Q: The target is a response regulator receiver protein from Paraburkholderia, possibly just one domain of it: MFVILLVDDDTKFLLALRTVLEGEGYRVLSAPDGKIAVATAMQQRPDLIVTDWIMPRVDGVAFCRWLKSRPATDSIPVVMLSAALLPLPAEPPWNVFLRKPVSTERLLEVVASCLDERVRLFGPFTPARNESPVTAASVPQRTLPNEQRD

The starting binder is a nanobody: DVQLVESGGGLVQAGGSLRLSCAASGFTIRDAITYWGRQAPGKGREWVSGIRSLSGRTAYASSVKGRFTISRDNAKNTLYLQMNNLKPEDTALYYCVKRGYERIGEGEYILNFDYWGQGTQVTVSS

Computed backbone of the complex, before any changes:
């Protein structure tokens, strides 16, 4: 069972998203701002984070940079979900950006895709591959992009 | 524009060492996710080693762990792969790779696009 952390200061939006994600079989954690989100991510080590950009105290960008700076959390995929019109950073500290509004169907597709990718590029949730060395032809099964979009 | 230029490949006897370099331009290597891939003759592309953007944490395929070391020099904007105790099975075209964003429709960007260099050939004789 995957654990998803939702970070947004809009309580009604959080409840709506929680309902959708729990209906898909995910375990959901919530944080109302980046400061609480930092503490939650350190303690609970979620498999994926969905965060808003504009939040009080610690905003979404600062939160993502913090996550990516630390070995314990640097491999957690992050979906930035924002209504903001500001230009994206040249090298964003998140894996996916979605502009609000986004459909439930599209959000679920993105979440599933990020969770599928996490083994290859995102770190600590790597299967126990170090128990059996594999041949070069099969190691790791995600050495190339997961799509033919080079 | 993003460019990745690999060098340092060549012919080496089994048990030998090589150091590959990848000169990057058009982006700051410290801030990007970069990795080495390889393609052996008649085989698919294989992920070899990567380095996380901000944390600098490294990871390796089990087939090279303990023999290969990835590093970067942020001042030179260059990624390296030190390959020790080379085996004939390591013979491949080695690529430097940067993850990038792909625009998927209006207002959606996914870290799902790879920029590939031209590759540098490593040949390990028995």
């Amino acid at each position: 069972m995957f654990v998803i952390l939702l970070v947004d200061d809009d309580t009604k939006f959080l409840l709506a998203l929680r309902t959708v994600l729990e209906g898909e079989g995910y375990r959901v954690l919530s944080a109302p701002d980046g400061k609480i989100a930092v503490a939650t991510a350190m303690q609970q080590r979620p498999d994926l984070i969905v965060t808003d950009w504009i939040m009080p105290r610690v905003d979404g960008v600062a939160f993502c940079r913090w996550l990516k700076s630390r070995p314990a959390t640097d491999s957690i995929p992050v979906v930035m979900l924002s209504a903001a019109l500001l230009p994206l950073p040249a090298e964003p500290p998140w894996n996916v950006f979605l502009r609000k509004p986004v459909s439930t169907e599209r959000l679920l597709e993105v979440v599933a895709s990020c969770l599928d990718e996490r083994v290859r590029l995102f770190g600590p949730f790597t299967p126990a591959r170090n128990e059996s060395p594999v041949t070069a032809a099969s190691v790791p099964q995600r050495t190339l992009p997961n799509e033919q979009r080079d | 524009d993003v460019q990745l230029v690999e060098s340092g490949g060549g012919l080496v006897q089994a048990g030998g060492s090589l150091r590959l370099s990848c000169a990057a331009s058009g982006f700051t290597i410290r801030d990007a996710i970069t990795y080495w891939g390889r393609q052996a003759p008649g085989k698919g592309r294989e992920w070899v080693s990567g380095i996380r953007s901000l944390s600098g944490r490294t990871a390796y395929a089990s087939s090279v762990k303990g023999r290969f070391t990835i590093s970067r020099d942020n001042a030179k904007n260059t990624l390296y792969l030190q390959m020790n105790n080379l085996k004939p099975e390591d013979t491949a075209l080695y690529y430097c790779v940067k993850r990038g964003y792909e625009r998927i429709g209006e207002g959606e960007y996914i870290l799902n696009f790879d920029y590939w260099g031209q590759g540098t050939q490593v040949t390990v004789s028995s």

Where do they meet?

A: The nanobody's CDR2 loop lies against the target's helical Lys68 and Ser69 and the following loop, which carries Asp74. CDR3 pairs backbone to backbone with the target from Asn95 to Arg99, a stretch that is mostly strand, while CDR1 touches target Glu91. Numbering runs sequentially along each chain rather than by an antibody scheme. All structures and binding effects here are model predictions, with nothing measured in the lab. Each variant is made from, and compared with, the best design so far, called the reference.

Q: What does Tyr101→Phe/Tyr109→Asp do in CDR3?

A: Predicted affinity falls sharply, and the model cannot place the binder reliably. In the reference, Tyr101 rests on target Pro92 and Asn95 and hydrogen-bonds to the backbone of Trp94, while Tyr109 covers target Leu88 and Phe97. Phenylalanine lacks the hydroxyl, and aspartate brings a charge to a greasy surface. Either could be responsible.

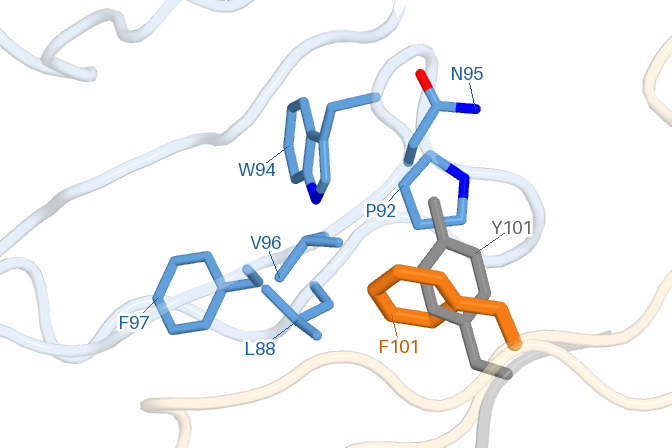
Tyr101→Phe near target Pro92, Trp94 and Asn95, with the old side chain gray, the new one orange and target residues blue. Only one of the repeated predictions is pictured each time, with dashes for its possible hydrogen bonds; the description keeps to bonds found in a majority of the models.

Q: And Ser55→Met/Glu102→Thr?

A: The calculation strongly disfavors it, with no dependable pose. Ser55 in CDR2 nestles against target Ser69, hydrogen-bonds to Asp74 and makes a backbone bond with Lys68. Methionine is longer and has no hydroxyl to offer. Glu102 in CDR3 has no lasting contact, so suspicion leans toward position 55.

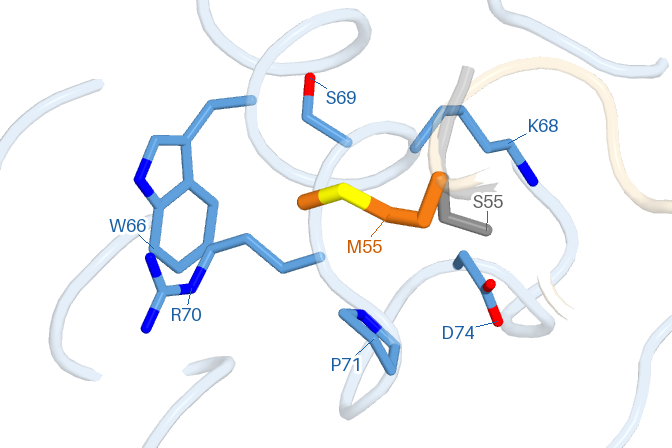
Ser55→Met beside target Lys68, Ser69 and Asp74.

Q: How does Arg52→Ile/Arg57→Glu fare in CDR2?

A: Predicted affinity drops steeply, and the binding mode becomes uncertain. Arg52 lies against target Asp74, Ser75 and Phe122 and bonds to the backbone of Leu121. Arg57 forms a salt bridge with that same aspartate. Removing both positive charges and adding a negative one probably leaves this acidic spot without a partner.

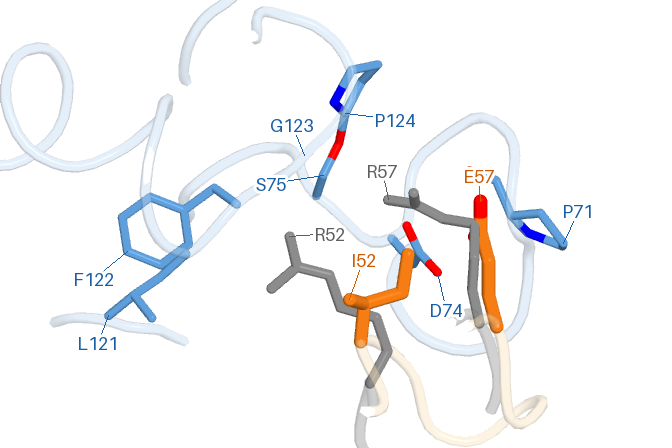
Arg52→Ile/Arg57→Glu around target Pro71, Asp74 and Phe122.

Q: What about Tyr35→Asp in CDR1 with Asp114→Phe in CDR3?

A: This variant is favored by the calculation and becomes the reference. Neither original residue holds a stable contact, but the pose shifts and both replacements pack against target Phe125. The binder's Val97 joins them, and framework Trp47 gains target Pro124. Phe114 offers a natural ring-to-ring contact, and the smaller Asp35 may make room, though their contributions cannot be separated.

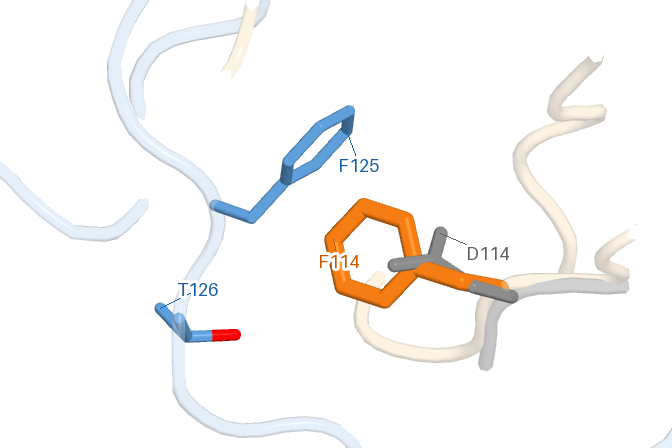
Asp114→Phe near target Phe125 and Thr126.

Q: What happens with Ser55→Leu/Arg103→Tyr?

A: It is heavily disfavored, and no convincing complex emerges. Arg103 in CDR3 only grazes target Arg142, whereas Ser55 has its hydrogen bond to target Asp74 to lose. Leucine, like methionine, may be too bulky and nonpolar for that polar niche.

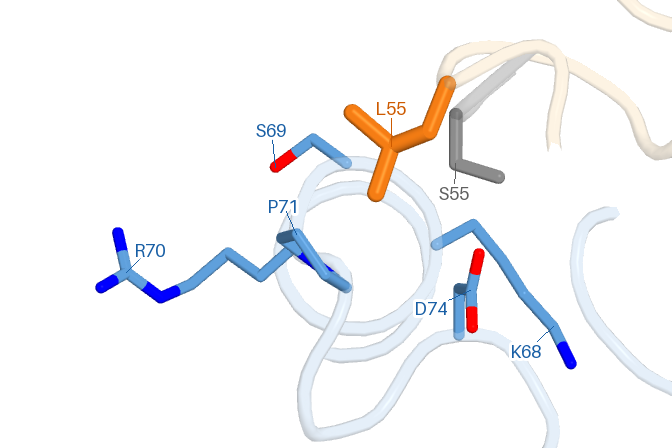
Ser55→Leu among target Lys68, Ser69 and Asp74.

Q: And Ala32→Lys/Arg52→Tyr?

A: Predicted affinity falls a long way, leaving the pose unresolved. In the current reference, Arg52 both salt-bridges to target Asp74 and bonds to its backbone. Tyrosine could pack near target Phe122 but cannot supply the charge. Ala32 in CDR1 merely brushes target Glu91, and any attraction a lysine might add there does not rescue the variant.

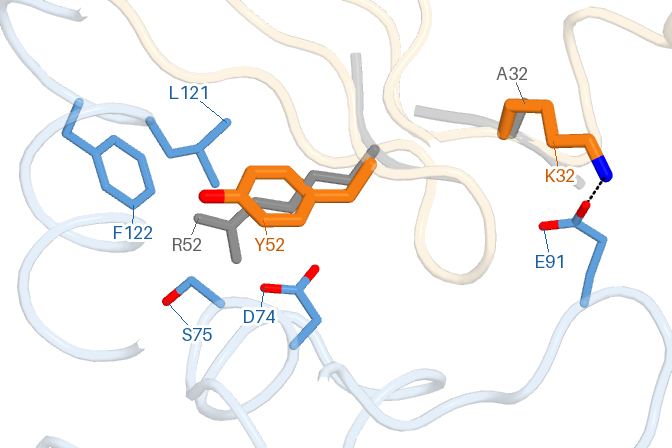
Ala32→Lys/Arg52→Tyr with target Asp74, Glu91 and Phe122.

Q: How does Tyr101→Val/Glu108→Ile turn out in CDR3?

A: The calculation disfavors it by a wide margin and settles on no clear pose. Tyr101 now packs against target Pro92 and Trp94 and bonds to both backbones, a reach valine probably lacks. Glu108 rests on target Leu98 and pairs with Arg106. Isoleucine might preserve that packing, but it cannot form the salt bridge.

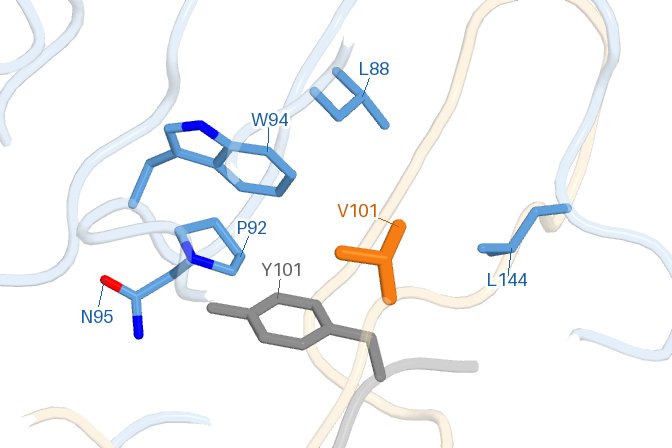
Tyr101→Val facing target Pro92, Trp94 and Asn95.

Q: What of Arg99→Phe/Tyr101→Ser/Glu106→Arg, all in CDR3?

A: Predicted affinity plunges, and the placement is unreliable. The binder's Arg99 donates a hydrogen bond to the backbone of target Leu121, which a phenyl ring cannot do. Serine at 101 retains a hydroxyl but gives up the ring lying on target Pro92 and Trp94. The binder's Glu106 has no consistent contact, so the cost of its charge reversal is unclear.

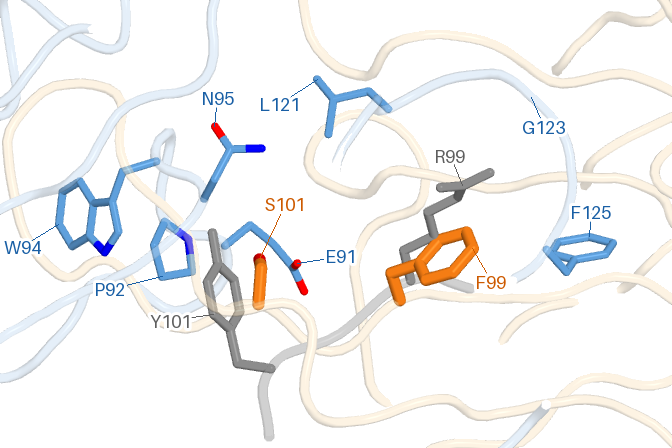
Arg99→Phe/Tyr101→Ser near target Pro92, Trp94 and Leu121.

Q: What does Ser55→Asn/Arg57→Tyr give in CDR2?

A: It is strongly disfavored, with no trustworthy pose. Both original residues engage target Asp74, and Arg57 also leans on target Pro71 and Phe122. Asparagine is polar but larger than serine, and tyrosine cannot replace the salt bridge. Hydrogen-bonding ability alone seems insufficient here.

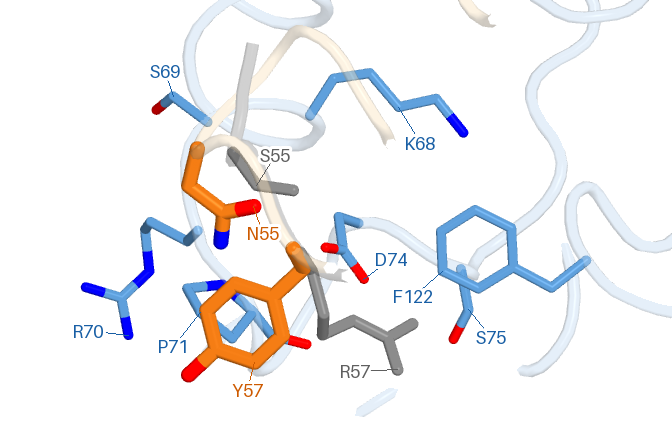
Ser55→Asn/Arg57→Tyr around target Ser69, Pro71 and Asp74.

Q: And Tyr101→Phe/Asn112→Pro?

A: Predicted affinity falls markedly, and the model loses confidence in the complex. Phenylalanine gives up the hydroxyl that can bond to the target backbone. Asn112 hardly meets target Arg129, but it directly follows the binder's Leu111, whose backbone pairs with target Asn95. A rigid proline could distort that part of CDR3, so the hydroxyl cannot be singled out.

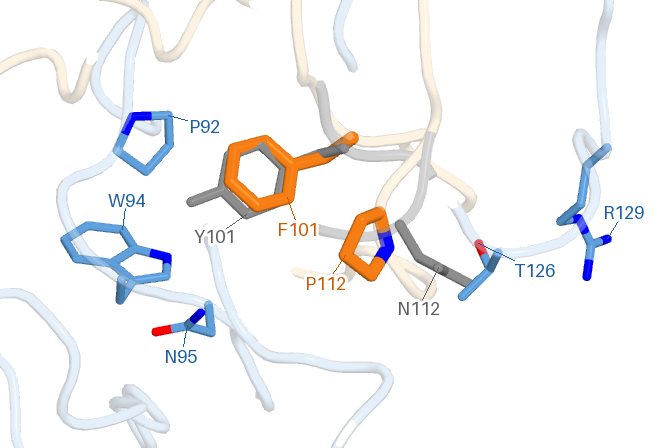
Tyr101→Phe/Asn112→Pro with target Pro92, Trp94 and Arg129.

Q: What comes of Asp31→Glu in CDR1 with Ser53→Glu in CDR2?

A: Predicted affinity rises substantially, and both mutations join the reference. Asp31 only packs against target Glu91. In a shifted pose, the longer Glu31 keeps that contact and forms a salt bridge with target Arg65. Ser53 has no firm contact, while Glu53 lies along target Lys68. Acidic side chains plausibly suit this basic helix, though neither mutation is isolated.

The binder's Ile33 also gains target Phe122. The variant is favored even though Trp47 leaves that ring, Arg52 loses packing on target Ser75 and Leu121, and the binder's Arg30 and Arg52 approach like charges on the helix.

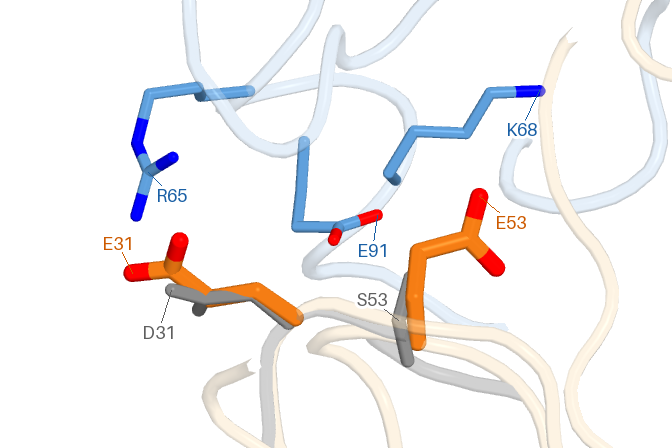
Asp31→Glu/Ser53→Glu beside target Arg65, Lys68 and Glu91.

Q: How about Arg52→Leu/Leu54→Gly/Phe113→Asn?

A: The calculation weighs heavily against it and finds no secure pose. Leucine at 52 would relieve the repulsion near target Lys68 but forfeit the salt bridge to Asp74. Glycine removes the side chain that Leu54 lays across target Arg65 and Lys68. Phe113 in CDR3 makes no regular target contact, so its role is unexplained.

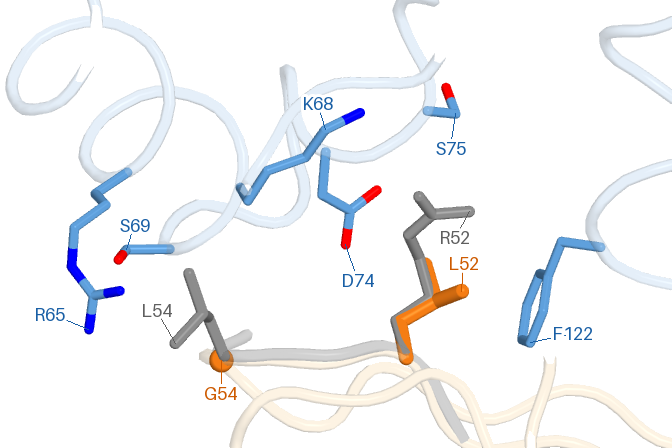
Arg52→Leu/Leu54→Gly near target Arg65, Lys68 and Asp74.

Q: And Ile33→Trp/Ser55→Gln/Tyr109→Arg?

A: Predicted affinity declines severely, and the pose is in doubt. Tryptophan may crowd target Phe122 where Ile33 fits, glutamine may overfill the niche by target Asp74, and arginine puts a charge where Tyr109 covers target Leu88 and Phe97. With all three CDRs altered, the blame cannot be divided.

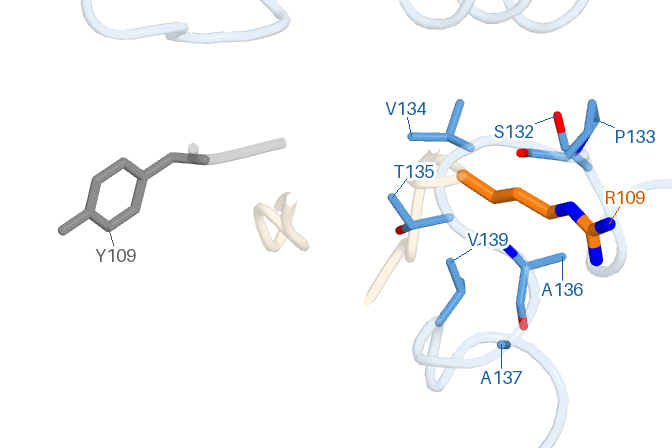
Tyr109→Arg shown with target Pro133, Val134 and Ala136.

Q: What does Tyr101→Trp/Arg103→Glu/Phe113→Ala do in CDR3?

A: The calculation favors it, making it the new reference. Trp101 loses tyrosine's hydrogen bonds but packs on target Asn95 as well as Pro92 and Trp94, suggesting that a broad ring can stand in for the hydroxyl. Position 103 has no stable contact before or after, and Ala113 just skims target Thr143. Trp101 is thus the likeliest contributor, though it is not isolated.

As the pose adjusts, the binder's Arg99 reaches target Phe125, and its Ile104 backbone bonds to target Arg106. Glu108 gains a bond to the backbone of target Arg99, while Gly107 loses one.

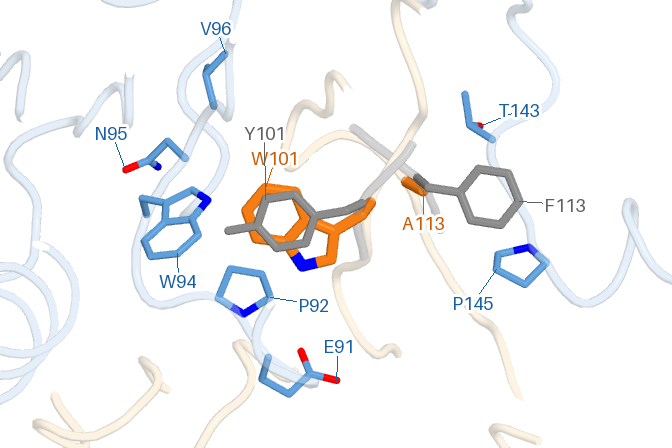
Tyr101→Trp/Phe113→Ala with target Pro92, Trp94, Asn95 and Thr143.

Q: What about Ile51→Thr in CDR2 with Leu111→Thr in CDR3?

A: Predicted affinity takes a large fall. Position 51 has only glancing contact with target Phe122 either way. Thr111 keeps the backbone bond to target Asn95 but loses leucine's packing on Asn95 and Leu121, probably because it is shorter and more polar. The pose moves, and the binder loses Val97's contact with target Phe125 and the recently gained bonds from Ile104 and Glu108. New contacts with target Pro133 and Ala136 do not compensate.

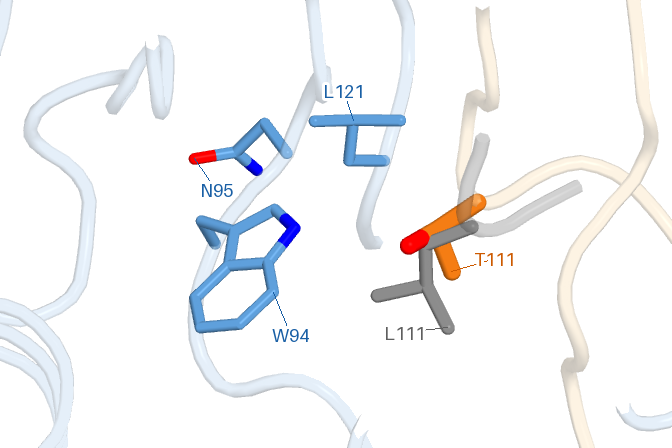
Leu111→Thr next to target Trp94, Asn95 and Leu121.

Q: And Arg52→Leu/Leu54→Gly by themselves?

A: The pair is disfavored, though less severely than the earlier variant containing it. Leu52 still packs on target Asp74 and Phe122 but loses the salt bridge and hydrogen bond. Gly54 leaves target Arg65 and scarcely reaches Lys68. The shifted pose eases the like-charge contacts and lets Glu53 salt-bridge to target Lys68, but Ile33 loses target Phe122, and the gains apparently fall short. Because the reference has changed, the earlier, larger drop cannot be pinned on Phe113→Asn.

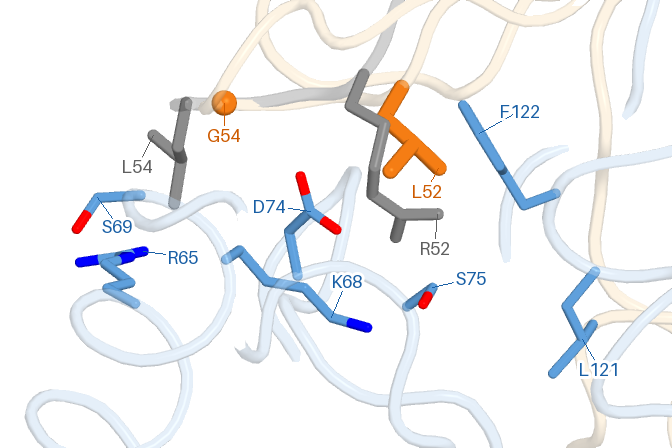
Arg52→Leu/Leu54→Gly among target Arg65, Lys68, Asp74 and Phe122.

Q: Which design is best overall?

A: The one carrying Asp31→Glu/Tyr35→Asp/Ser53→Glu/Tyr101→Trp/Arg103→Glu/Phe113→Ala/Asp114→Phe. Its predicted affinity is far above the starting nanobody's, and its interface is modelled with confidence. Its sequence is: DVQLVESGGGLVQAGGSLRLSCAASGFTIREAITDWGRQAPGKGREWVSGIRELSGRTAYASSVKGRFTISRDNAKNTLYLQMNNLKPEDTALYYCVKRGWEEIGEGEYILNAFYWGQGTQVTVSS

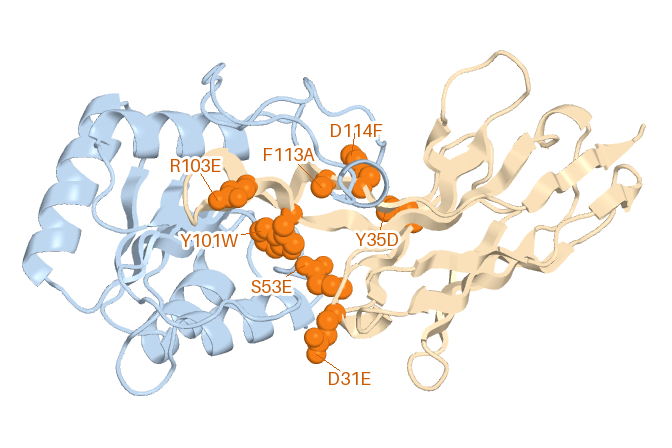
The whole final complex, with the target pale blue, the binder pale orange and side chains that differ from the start as orange spheres.

Q: What does this target want from a binder?

A: Since the mutations come in groups, the preferences at single positions are inferences. The predictions favor arginines at 52 and 57 and a small serine at 55 around target Asp74, with glutamates at 31 and 53 and leucine at 54 against the basic helix.

In CDR3, they favor a large aromatic at 101, with tryptophan in the best design. They also favor keeping backbone pairing along the target strand, Tyr109 on target Leu88, Leu111 against target Leu121, and Glu108 opposite target Arg106. Target Phe125 offers a further anchor, met by the binder's Phe114, Asp35, Val97 and Trp47.

The changes to avoid, on these predictions, are enlarging residue 55, removing the positive charges near target Asp74, shrinking the side chains at 54, 101 or 111, and putting a charge at 109.